Nanobody variants against an Acinetobacter N-acetyltransferase

Target sequence: MKEKSMEVQHYENDQRGAFIIPENGERLGELTYVWQGEDKFAIDHTWVSPAARGRGVARELLDAAVAYAREKQVKIIPVCSYVATMFQREKSFADVAV

Starting nanobody: EVQLAESGGGLVEPGGSLRLSCAASGRTSSIYAMGWGRQAPGKQRELVATINRYDLIYYVDSVKGRFTISRDNAKNTVYLQMNSLKPEDTAVYYCNAIYYDDGGDVVQSWGQGTQVTVSS

The predicted pose of the binder on its target:
Amino acid sequence: MKEKSMEVQHYENDQRGAFIIPENGERLGELTYVWQGEDKFAIDHTWVSPAARGRGVARELLDAAVAYAREKQVKIIPVCSYVATMFQREKSFADVAV
Amino acid sequence: EVQLAESGGGLVEPGGSLRLSCAASGRTSSIYAMGWGRQAPGKQRELVATINRYDLIYYVDSVKGRFTISRDNAKNTVYLQMNSLKPEDTAVYYCNAIYYDDGGDVVQSWGQGTQVTVSS
């Protein structure tokens, strides 16, 4: 039985931000972005630890970034290939896609 | 590979300060991020602070405002300044590096750890 334990942490400075999923002191994965003006940010890097592959880490990170974009009423430039692929596949991201 | 050497642990009174250092060697040009985790007896290891190659910094909530991570890129060294120490900060502190191997995969390395004890 799995616990509900994948906790996404979010932090940023004036130019860049990241979403991470820590577990037992390790980072299972990380999604980073850079602000491009006030109205959009570019997700330029997403990585998942090889040991955490298959656990939905990249999707949890993307969902968190999308929720943040919606809250801020900004758009996402999908520079990293994972995010670009997901935006192409799922119409539900259309409101934040550039 | 990346090798990590920690120093600076010790015994300190509550309210005191310590500064930890961690020097990286080996494939240091491939390092994406460095930081610190800690493990108290009977607890799971937790991520404490990290700094990535873009100087984006993370702190766990329990240390915000008390701990400061910094780095000297010329020396491939990361520091953790720990102020206003509390007994609950007692743990083995491990340096961490996240770097890319030859195939482009993410690898996480840990040092051997340094003991920090906060006791009255």
């Amino acid at each position: 039985m799995k616990e509900k334990s994948m906790e996404v942490q979010h932090y940023e400075n004036d130019q860049r931000g990241a979403f991470i999923i820590p577990e037992n002191g390790e980072r299972l994965g990380e999604l980073t972005y850079v602000w491009q003006g006030e109205d959009k940010f570019a997700i330029d890097h997403t990585w998942v630890s090889p040991a955490a592959r298959g656990r939905g880490v990249a999707r949890e990170l993307l969902d968190a970034a999308v929720a943040y974009a919606r809250e801020k009423q900004v758009k996402i430039i999908p520079v990293c290939s994972y995010v670009a692929t997901m935006f192409q596949r799922e119409k539900s991201f259309a409101d934040v896609a550039v | 590979e990346v090798q990590l050497a920690e120093s600076g642990g010790g015994l300190v009174e509550p309210g005191g300060s310590l500064r930890l250092s961690c020097a990286a060697s080996g494939r240091t040009s491939s390092i994406y991020a460095m930081g610190w985790g800690r493990q108290a007896p009977g607890k799971q290891r937790e991520l404490v602070a990290t700094i990535n190659r873009y100087d984006l910094i993370y702190y766990v909530d329990s240390v915000k405002g008390r701990f400061t991570i910094s780095r000297d890129n010329a020396k491939n060294t990361v520091y953790l300044q720990m102020n206003s120490l509390k007994p609950e900060d007692t743990a083995v502190y491990y340096c961490n590096a996240i770097y890319y191997d030859d195939g482009g995969d993410v690898v996480q390395s840990w040092g051997q750890g340094t003991q920090v004890t906060v006791s009255s």

The site was a mostly β-strand surface of the target, with Y11, I20 and W47 offering packing and R16, E26, R27 and E30 offering charge. The binder's CDR2 covered target residues Q9 to I20, while its CDR3 reached E26, R27, H45 and W47. Binder Y32 in CDR1 met target E30, and framework residues R45, L47 and W110 gathered around target G25.

All structures and outcomes here were computed, with each predicted interface assessed in place of an experiment. Numbering is sequential along each chain and follows no antibody scheme. Mutations are always in the binder, and each variant was built on and compared with the best design so far, the incumbent.

1. Y32F+N52Y+Y100E+Q108Y changed all three CDRs. Y32 had hydrogen-bonded to target E30, which N52 only grazed, and Y100 to target H45. Q108 had packed on target E26 and bonded to the R27 backbone. The predicted effect was strongly negative, and no reliable pose emerged. Phenylalanine lacks the hydroxyl that probably held E30, and two other hydrogen-bonding side chains were replaced with it, so the losses may have added up.

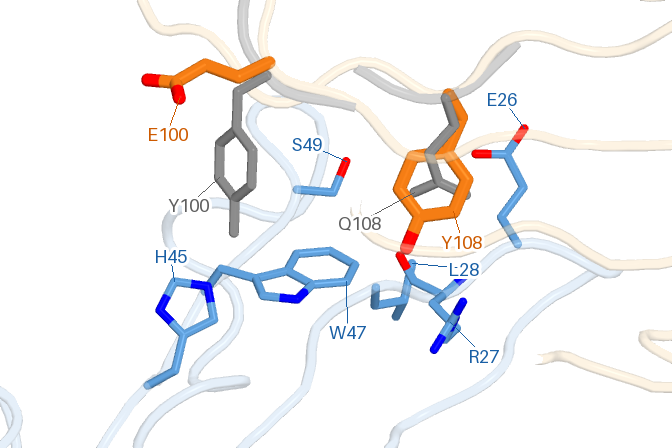
Q108Y and Y100E overlaid on the earlier pose near target E26, R27, H45 and W47, with old side chains gray, new ones orange and target residues blue. Here and below, any dashes link polar atoms that lie close in one sampled model; the text counts only contacts that most of the models share.

2. Y54D+N96Q replaced a CDR2 tyrosine that lay against target R16 and a CDR3 asparagine with no steady contact. Predicted binding was improved, and this variant became the incumbent. D54 still packed on R16 and added a salt bridge, while Q96 brushed target G25 and E26. Around target R27, binder T50 traded packing for a hydrogen bond, Q108 gained packing and L47 lost it. Giving an arginine an acidic partner is the likeliest explanation, although Y54D was not tested alone.

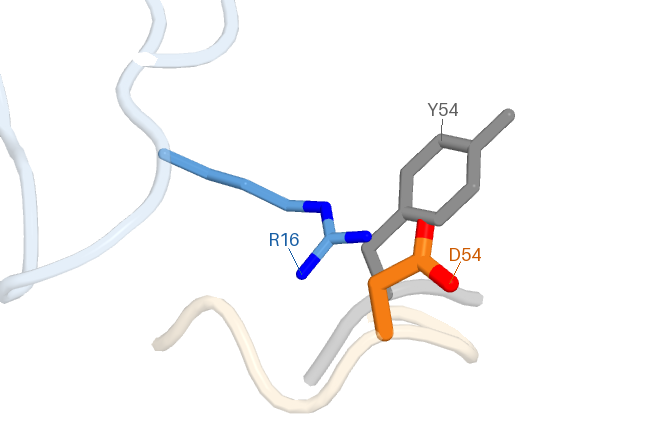
Y54D beside target R16.

3. Y100L+Q108D altered two CDR3 residues. Y100 now barely reached target H45, whereas Q108 packed on target E26 and R27 and bonded to the R27 backbone. The variant was predicted to bind much more weakly and could not be placed with confidence. Aspartate is one carbon shorter than glutamine, so it may have missed the backbone while bringing a negative charge near E26. The leucine could also have contributed.

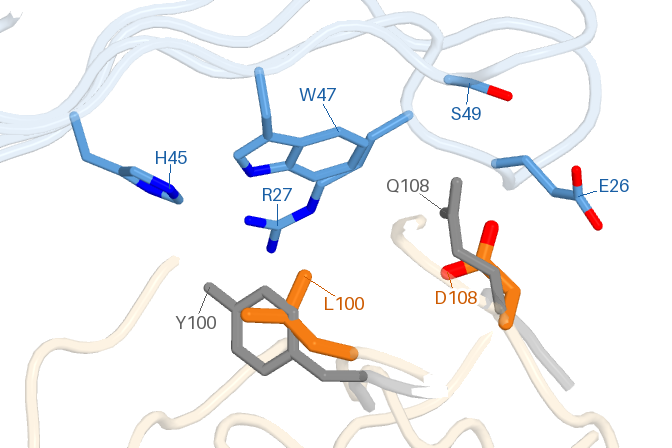
Q108D and Y100L on the earlier pose, with target E26, R27, H45 and W47.

4. I57K+Y58K+Y100F+D105R introduced three basic residues. Y58 had hydrogen-bonded to target Q9 and packed on Y11 and I20. I57 and Y100 had grazed target Y11 and H45, respectively, and D105 had rested on target P50. The set was predicted to be very harmful, leaving no dependable pose. Lysine is a poor substitute for a flat ring, and the added positive charge may have been unwelcome at a site with two arginines.

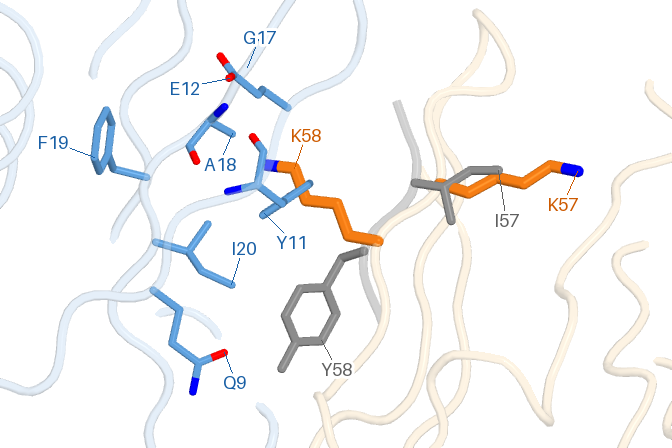
Y58K and I57K on the earlier pose, with target Q9, Y11 and I20.

5. R53I+D54R+G103S+Q108E changed two residues without steady contacts, R53 and G103, along with D54, the partner of target R16, and Q108, which lay on target E26 and R27. Predicted binding was sharply reduced, and the complex had no convincing arrangement. D54R is the obvious suspect, because it would set one arginine against another where there had been a salt bridge.

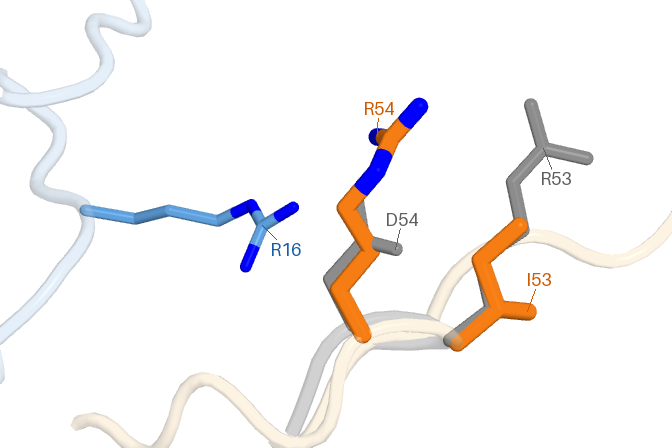
D54R and R53I on the earlier pose, beside target R16.

6. N52D+I98A+Y100R+V106I involved one CDR2 and three CDR3 positions. N52 had no steady contact, I98 packed on target R27, Y100 grazed target H45, and V106 packed on target W47. The predicted effect was positive, and all four mutations were carried forward. D52 formed a second salt bridge to target R16, I106 stayed on W47, and A98 and R100 only brushed R27 and H45. Binder Q96 and Q108 gained hydrogen bonds to R27, replacing one from T50, while Y58 exchanged packing on target I20 for Q9. The extra acid plausibly helped, and the small alanine may have made room for polar groups around R27, but neither was isolated.

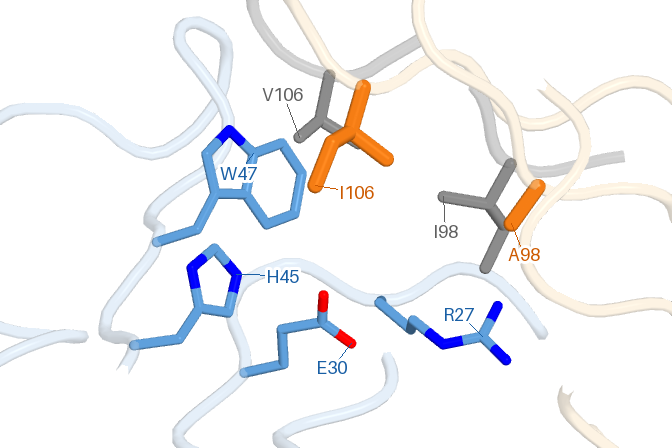
V106I and I98A among target R27, E30, H45 and W47.

7. Y99F+Q108E made two changes that nearly preserved shape. Y99 had no steady contact, while Q108 packed on target E26 and R27 and bonded to both the backbone and side chain of R27. This variant was predicted to bind far more weakly, with no trustworthy pose. A glutamate here would face both a like and an opposite charge, but the contacts do not explain so large a drop.

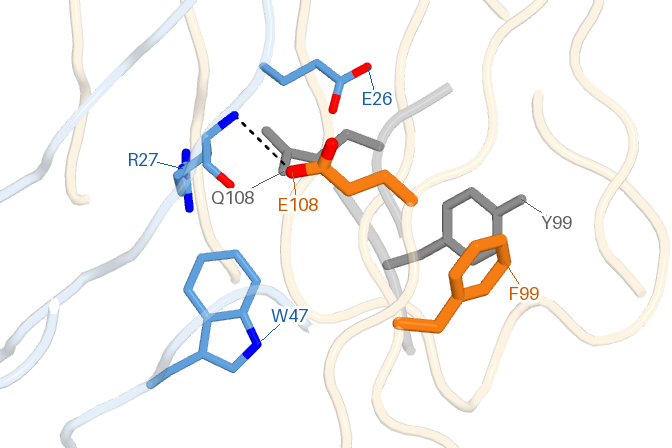
Q108E and Y99F with target E26, R27 and W47.

8. Y58W+D105K enlarged the ring that packed on target Q9 and Y11 and reversed the charge of a residue that skimmed target W47 and P50. The predicted effect was strongly negative, although the complex kept a defined pose. W58 retained both contacts and added target I20, and K105 barely reached P50. Elsewhere, binder Q96 lost its hydrogen bond to the target G25 backbone, and Q108 lost its bond to the R27 side chain. The extra packing apparently did not make up for the weakened polar network, which either mutation could have disturbed.

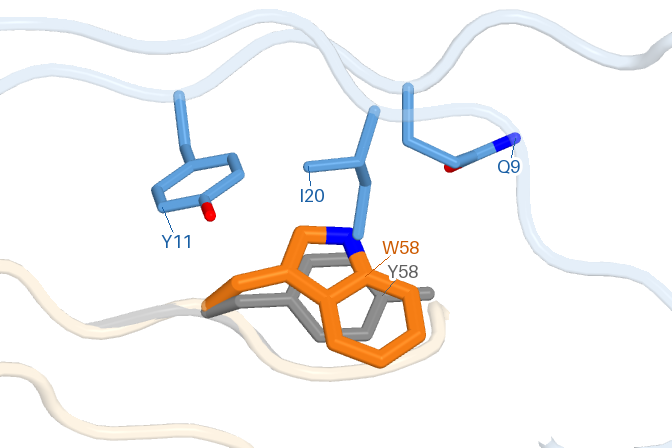
Y58W against target Q9, Y11 and I20.

9. L56D+Q108Y replaced two well-connected residues. L56 had packed on target Y11, E12, N13, R16 and G17, and Q108 had held target E26 and R27. Predicted binding was greatly reduced, and the binder found no settled position. Aspartate would put a charge into a closely packed patch beside E12, and tyrosine could hardly reproduce the hydrogen bonds of the glutamine amide.

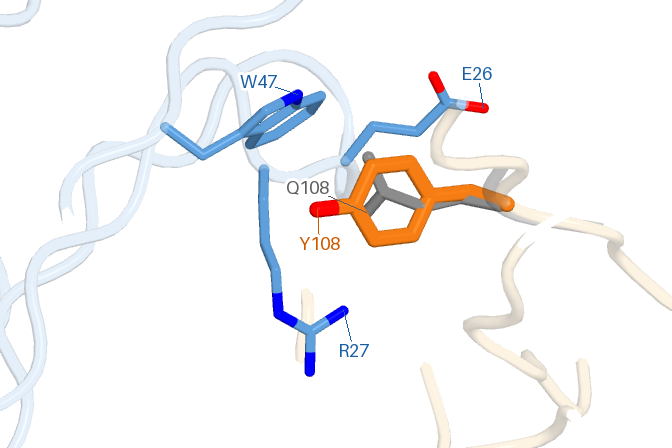
Q108Y on the earlier pose, with target E26, R27 and W47.

10. L56S+Y58I+A98D+Q108H changed both CDR2 residues that packed on target Y11, the alanine at the edge of target R27, and the glutamine bonded to that arginine. Together they were predicted to be very harmful, and no credible pose was found. Shrinking L56 and removing the Y58 ring probably stripped away much of the CDR2 packing, outweighing any attraction between D98 and R27.

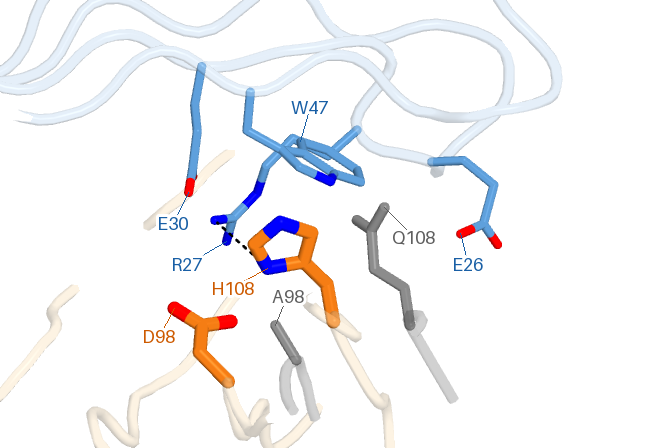
Q108H and A98D near target E26, R27, E30 and W47.

11. L56Q+Y58L+A98Y+Q108Y revisited the same positions, with L56 and Y58 on target Y11 and A98 and Q108 beside target R27. The variant was predicted to bind much more weakly, and its placement was uncertain. Two tyrosines may have crowded R27, while the polar glutamine and non-aromatic leucine may have fitted the Y11 surface poorly.

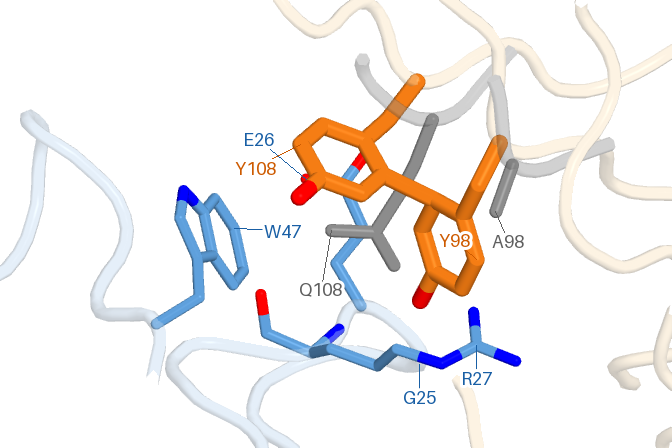
Q108Y and A98Y on the earlier pose, with target G25, E26, R27 and W47.

12. D52S+Y58W+A98L+R100L replaced an acid paired with target R16, the tyrosine on target Q9 and Y11, and two residues in light contact with target R27 and H45. The predicted effect was negative by a wide margin, with no reliable pose. Serine cannot keep the salt bridge, which offers one explanation. Y58W had also appeared in variant 8, again with another change, so its share remained unclear.

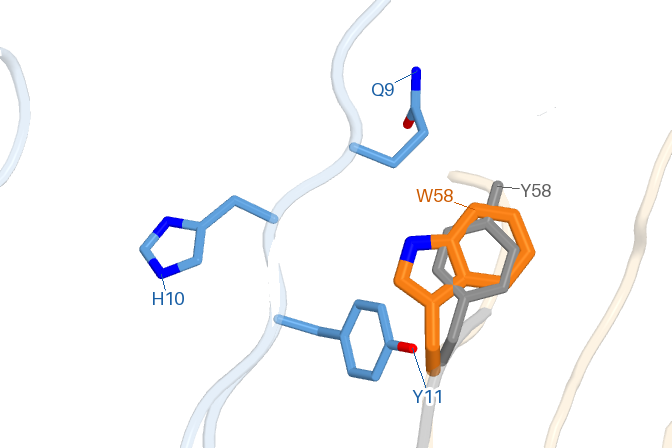
Y58W on the earlier pose, with target Q9, H10 and Y11.

13. Y99F+G103S+V107T+Q108E changed three CDR3 residues with no steady contacts, together with the glutamine on target E26 and R27. This variant was predicted to bind more tightly and became the incumbent. E108 kept the backbone hydrogen bond and formed a salt bridge with R27, despite lying close to the like charge of E26. Binder R45 gained a salt bridge to E26, perhaps easing that repulsion. Binder R100 paired with target E30 and D105 hydrogen-bonded to target W47, while L56 lost its packing on target N13. Variant 7 had carried Y99F+Q108E on the same background, so the difference lay in G103S, V107T or both. Neither made a steady contact, which suggests an indirect effect on the shape of the loop.

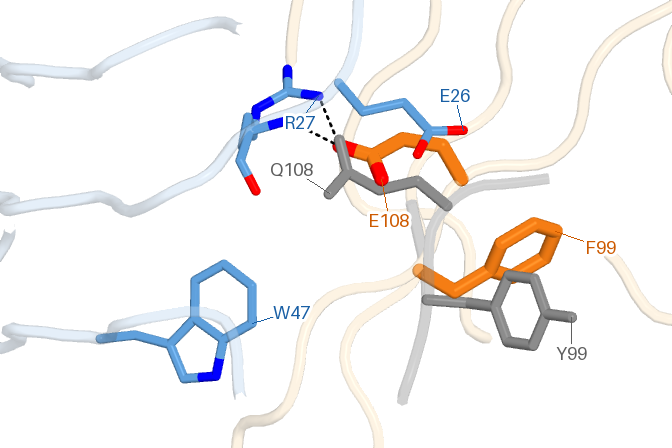
Q108E and Y99F with target E26, R27 and W47.

14. A33P+L56V altered a CDR1 alanine that grazed target R27 and the leucine packed on target Y11, E12, R16 and G17. Predicted binding was heavily reduced, and no pose was convincing. Valine is still hydrophobic but may be too short to span this patch. Proline could also have distorted the backbone next to binder Y32.

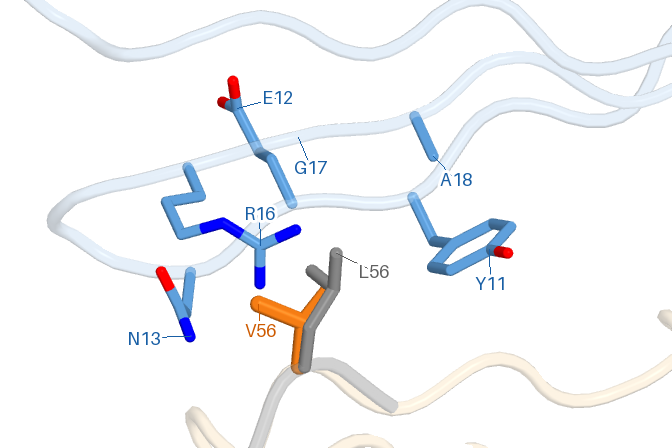
L56V on the earlier pose, with target Y11, E12, R16 and G17.

15. T50I+D54E+L56I+A98S made four modest substitutions. T50 had brushed target Y11 and R27, and A98 had brushed R27. D54 had paired with target R16 and made a backbone hydrogen bond to target N13, and L56 had packed from target Y11 to G17. The combination was predicted to be very harmful, leaving the pose unresolved. Charge at 54 and hydrophobicity at 56 were both preserved, so side-chain length and branching may matter too.

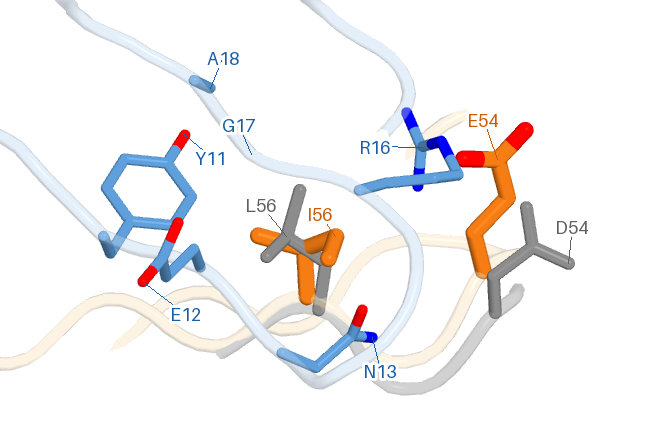
L56I and D54E on the earlier pose, with target Y11, N13, R16 and G17.

16. I57F+A98V+G104A+I106L enlarged three residues with only glancing contacts: I57 at target Y11, A98 at target R27, and G104 at target H45 and W47. It also reshaped I106, which packed on target R27, E30 and W47. The predicted effect was strongly negative, without a dependable pose. Leucine may have fitted less well among those three side chains, or losing the glycine may have restricted CDR3.

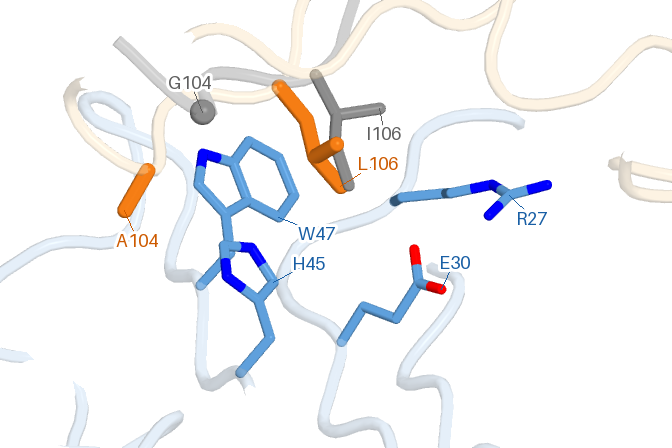
I106L and G104A among target R27, E30, H45 and W47.

17. D52L+L56I changed two residues that met target R16, one through a salt bridge and the other through packing that extended to target Y11, E12 and G17. The variant was predicted to bind far more weakly and had no clear docking position. Leaving R16 with a hydrophobic neighbor in place of an acid is a likely cause, though the branching of isoleucine could have added to it.

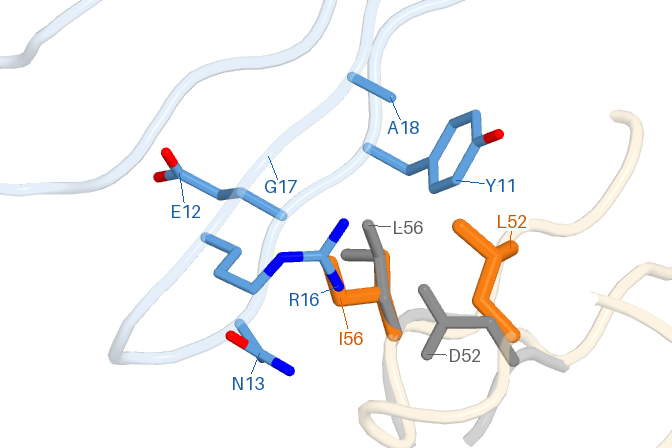
L56I and D52L on the earlier pose, with target Y11, E12, R16 and G17.

18. Y58R+I106R put arginine in place of the ring on target Q9 and Y11 and the isoleucine on target R27, E30 and W47. Predicted binding was much reduced, and the binder could not be placed reliably. R106 might in principle pair with E30, but it would also approach R27, and both mutations gave up compact packing groups for long, charged chains.

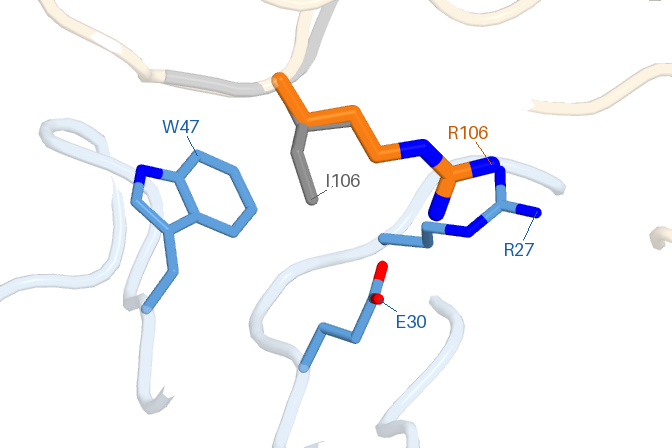
I106R on the earlier pose, with target R27, E30 and W47.

19. Y32P+Q96H+D105N+I106L changed residues around target R27 and W47. Y32 had hydrogen-bonded to target R27 and E30, Q96 to R27 and the target G25 backbone, and D105 to W47, while I106 had packed on R27, E30 and W47. These mutations were predicted to be very harmful, and no trustworthy pose remained. Proline cannot supply the tyrosine's hydrogen bonds, and the other changes probably unsettled the same network.

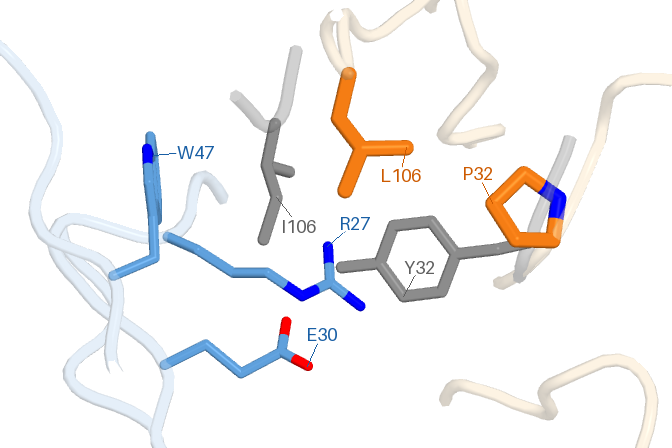
I106L and Y32P on the earlier pose, with target R27, E30 and W47.

The best design overall was variant 13, which carried N52D+Y54D+N96Q+I98A+Y99F+Y100R+G103S+V106I+V107T+Q108E. It had a confidently modelled interface and was predicted to bind much more tightly than the starting nanobody.

Final sequence: EVQLAESGGGLVEPGGSLRLSCAASGRTSSIYAMGWGRQAPGKQRELVATIDRDDLIYYVDSVKGRFTISRDNAKNTVYLQMNSLKPEDTAVYYCQAAFRDDSGDITESWGQGTQVTVSS

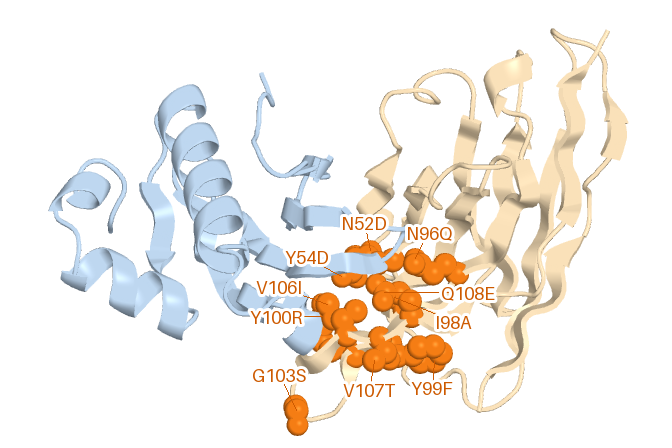
The final complex, with the target pale blue, the binder pale orange and the side chains that differ from the start shown as orange spheres.

For this target, the predictions favored polar partners for both arginines, with well-fitted packing alongside. Every variant combined mutations, so the preference at any one position is an inference. In CDR2, they favored aspartates at binder positions 52 and 54 for target R16, leucine at 56 across target Y11, E12, R16 and G17, and tyrosine at 58 on target Q9 and Y11.

Around target R27, they favored hydrogen bonds from binder Y32 and Q96, a small alanine at 98, and glutamine or glutamate at 108. Glutamate was favored only when S103 and T107 accompanied it. Binder R100 supplied a countercharge for target E30, while I106 and D105 gave target W47 packing and a hydrogen bond. Framework residues Q44, R45, L47 and W110, which were never varied, held the target's N24 to E26 stretch.

The predictions argued against removing or reversing the acids at target R16, introducing proline at binder position 32 or 33, making 105 basic, and putting a ring or the shorter aspartate at 108. Every variant that replaced binder L56, Y58 or I106 was also predicted to be much worse, even when the substitute was chemically similar, so those side chains are best kept.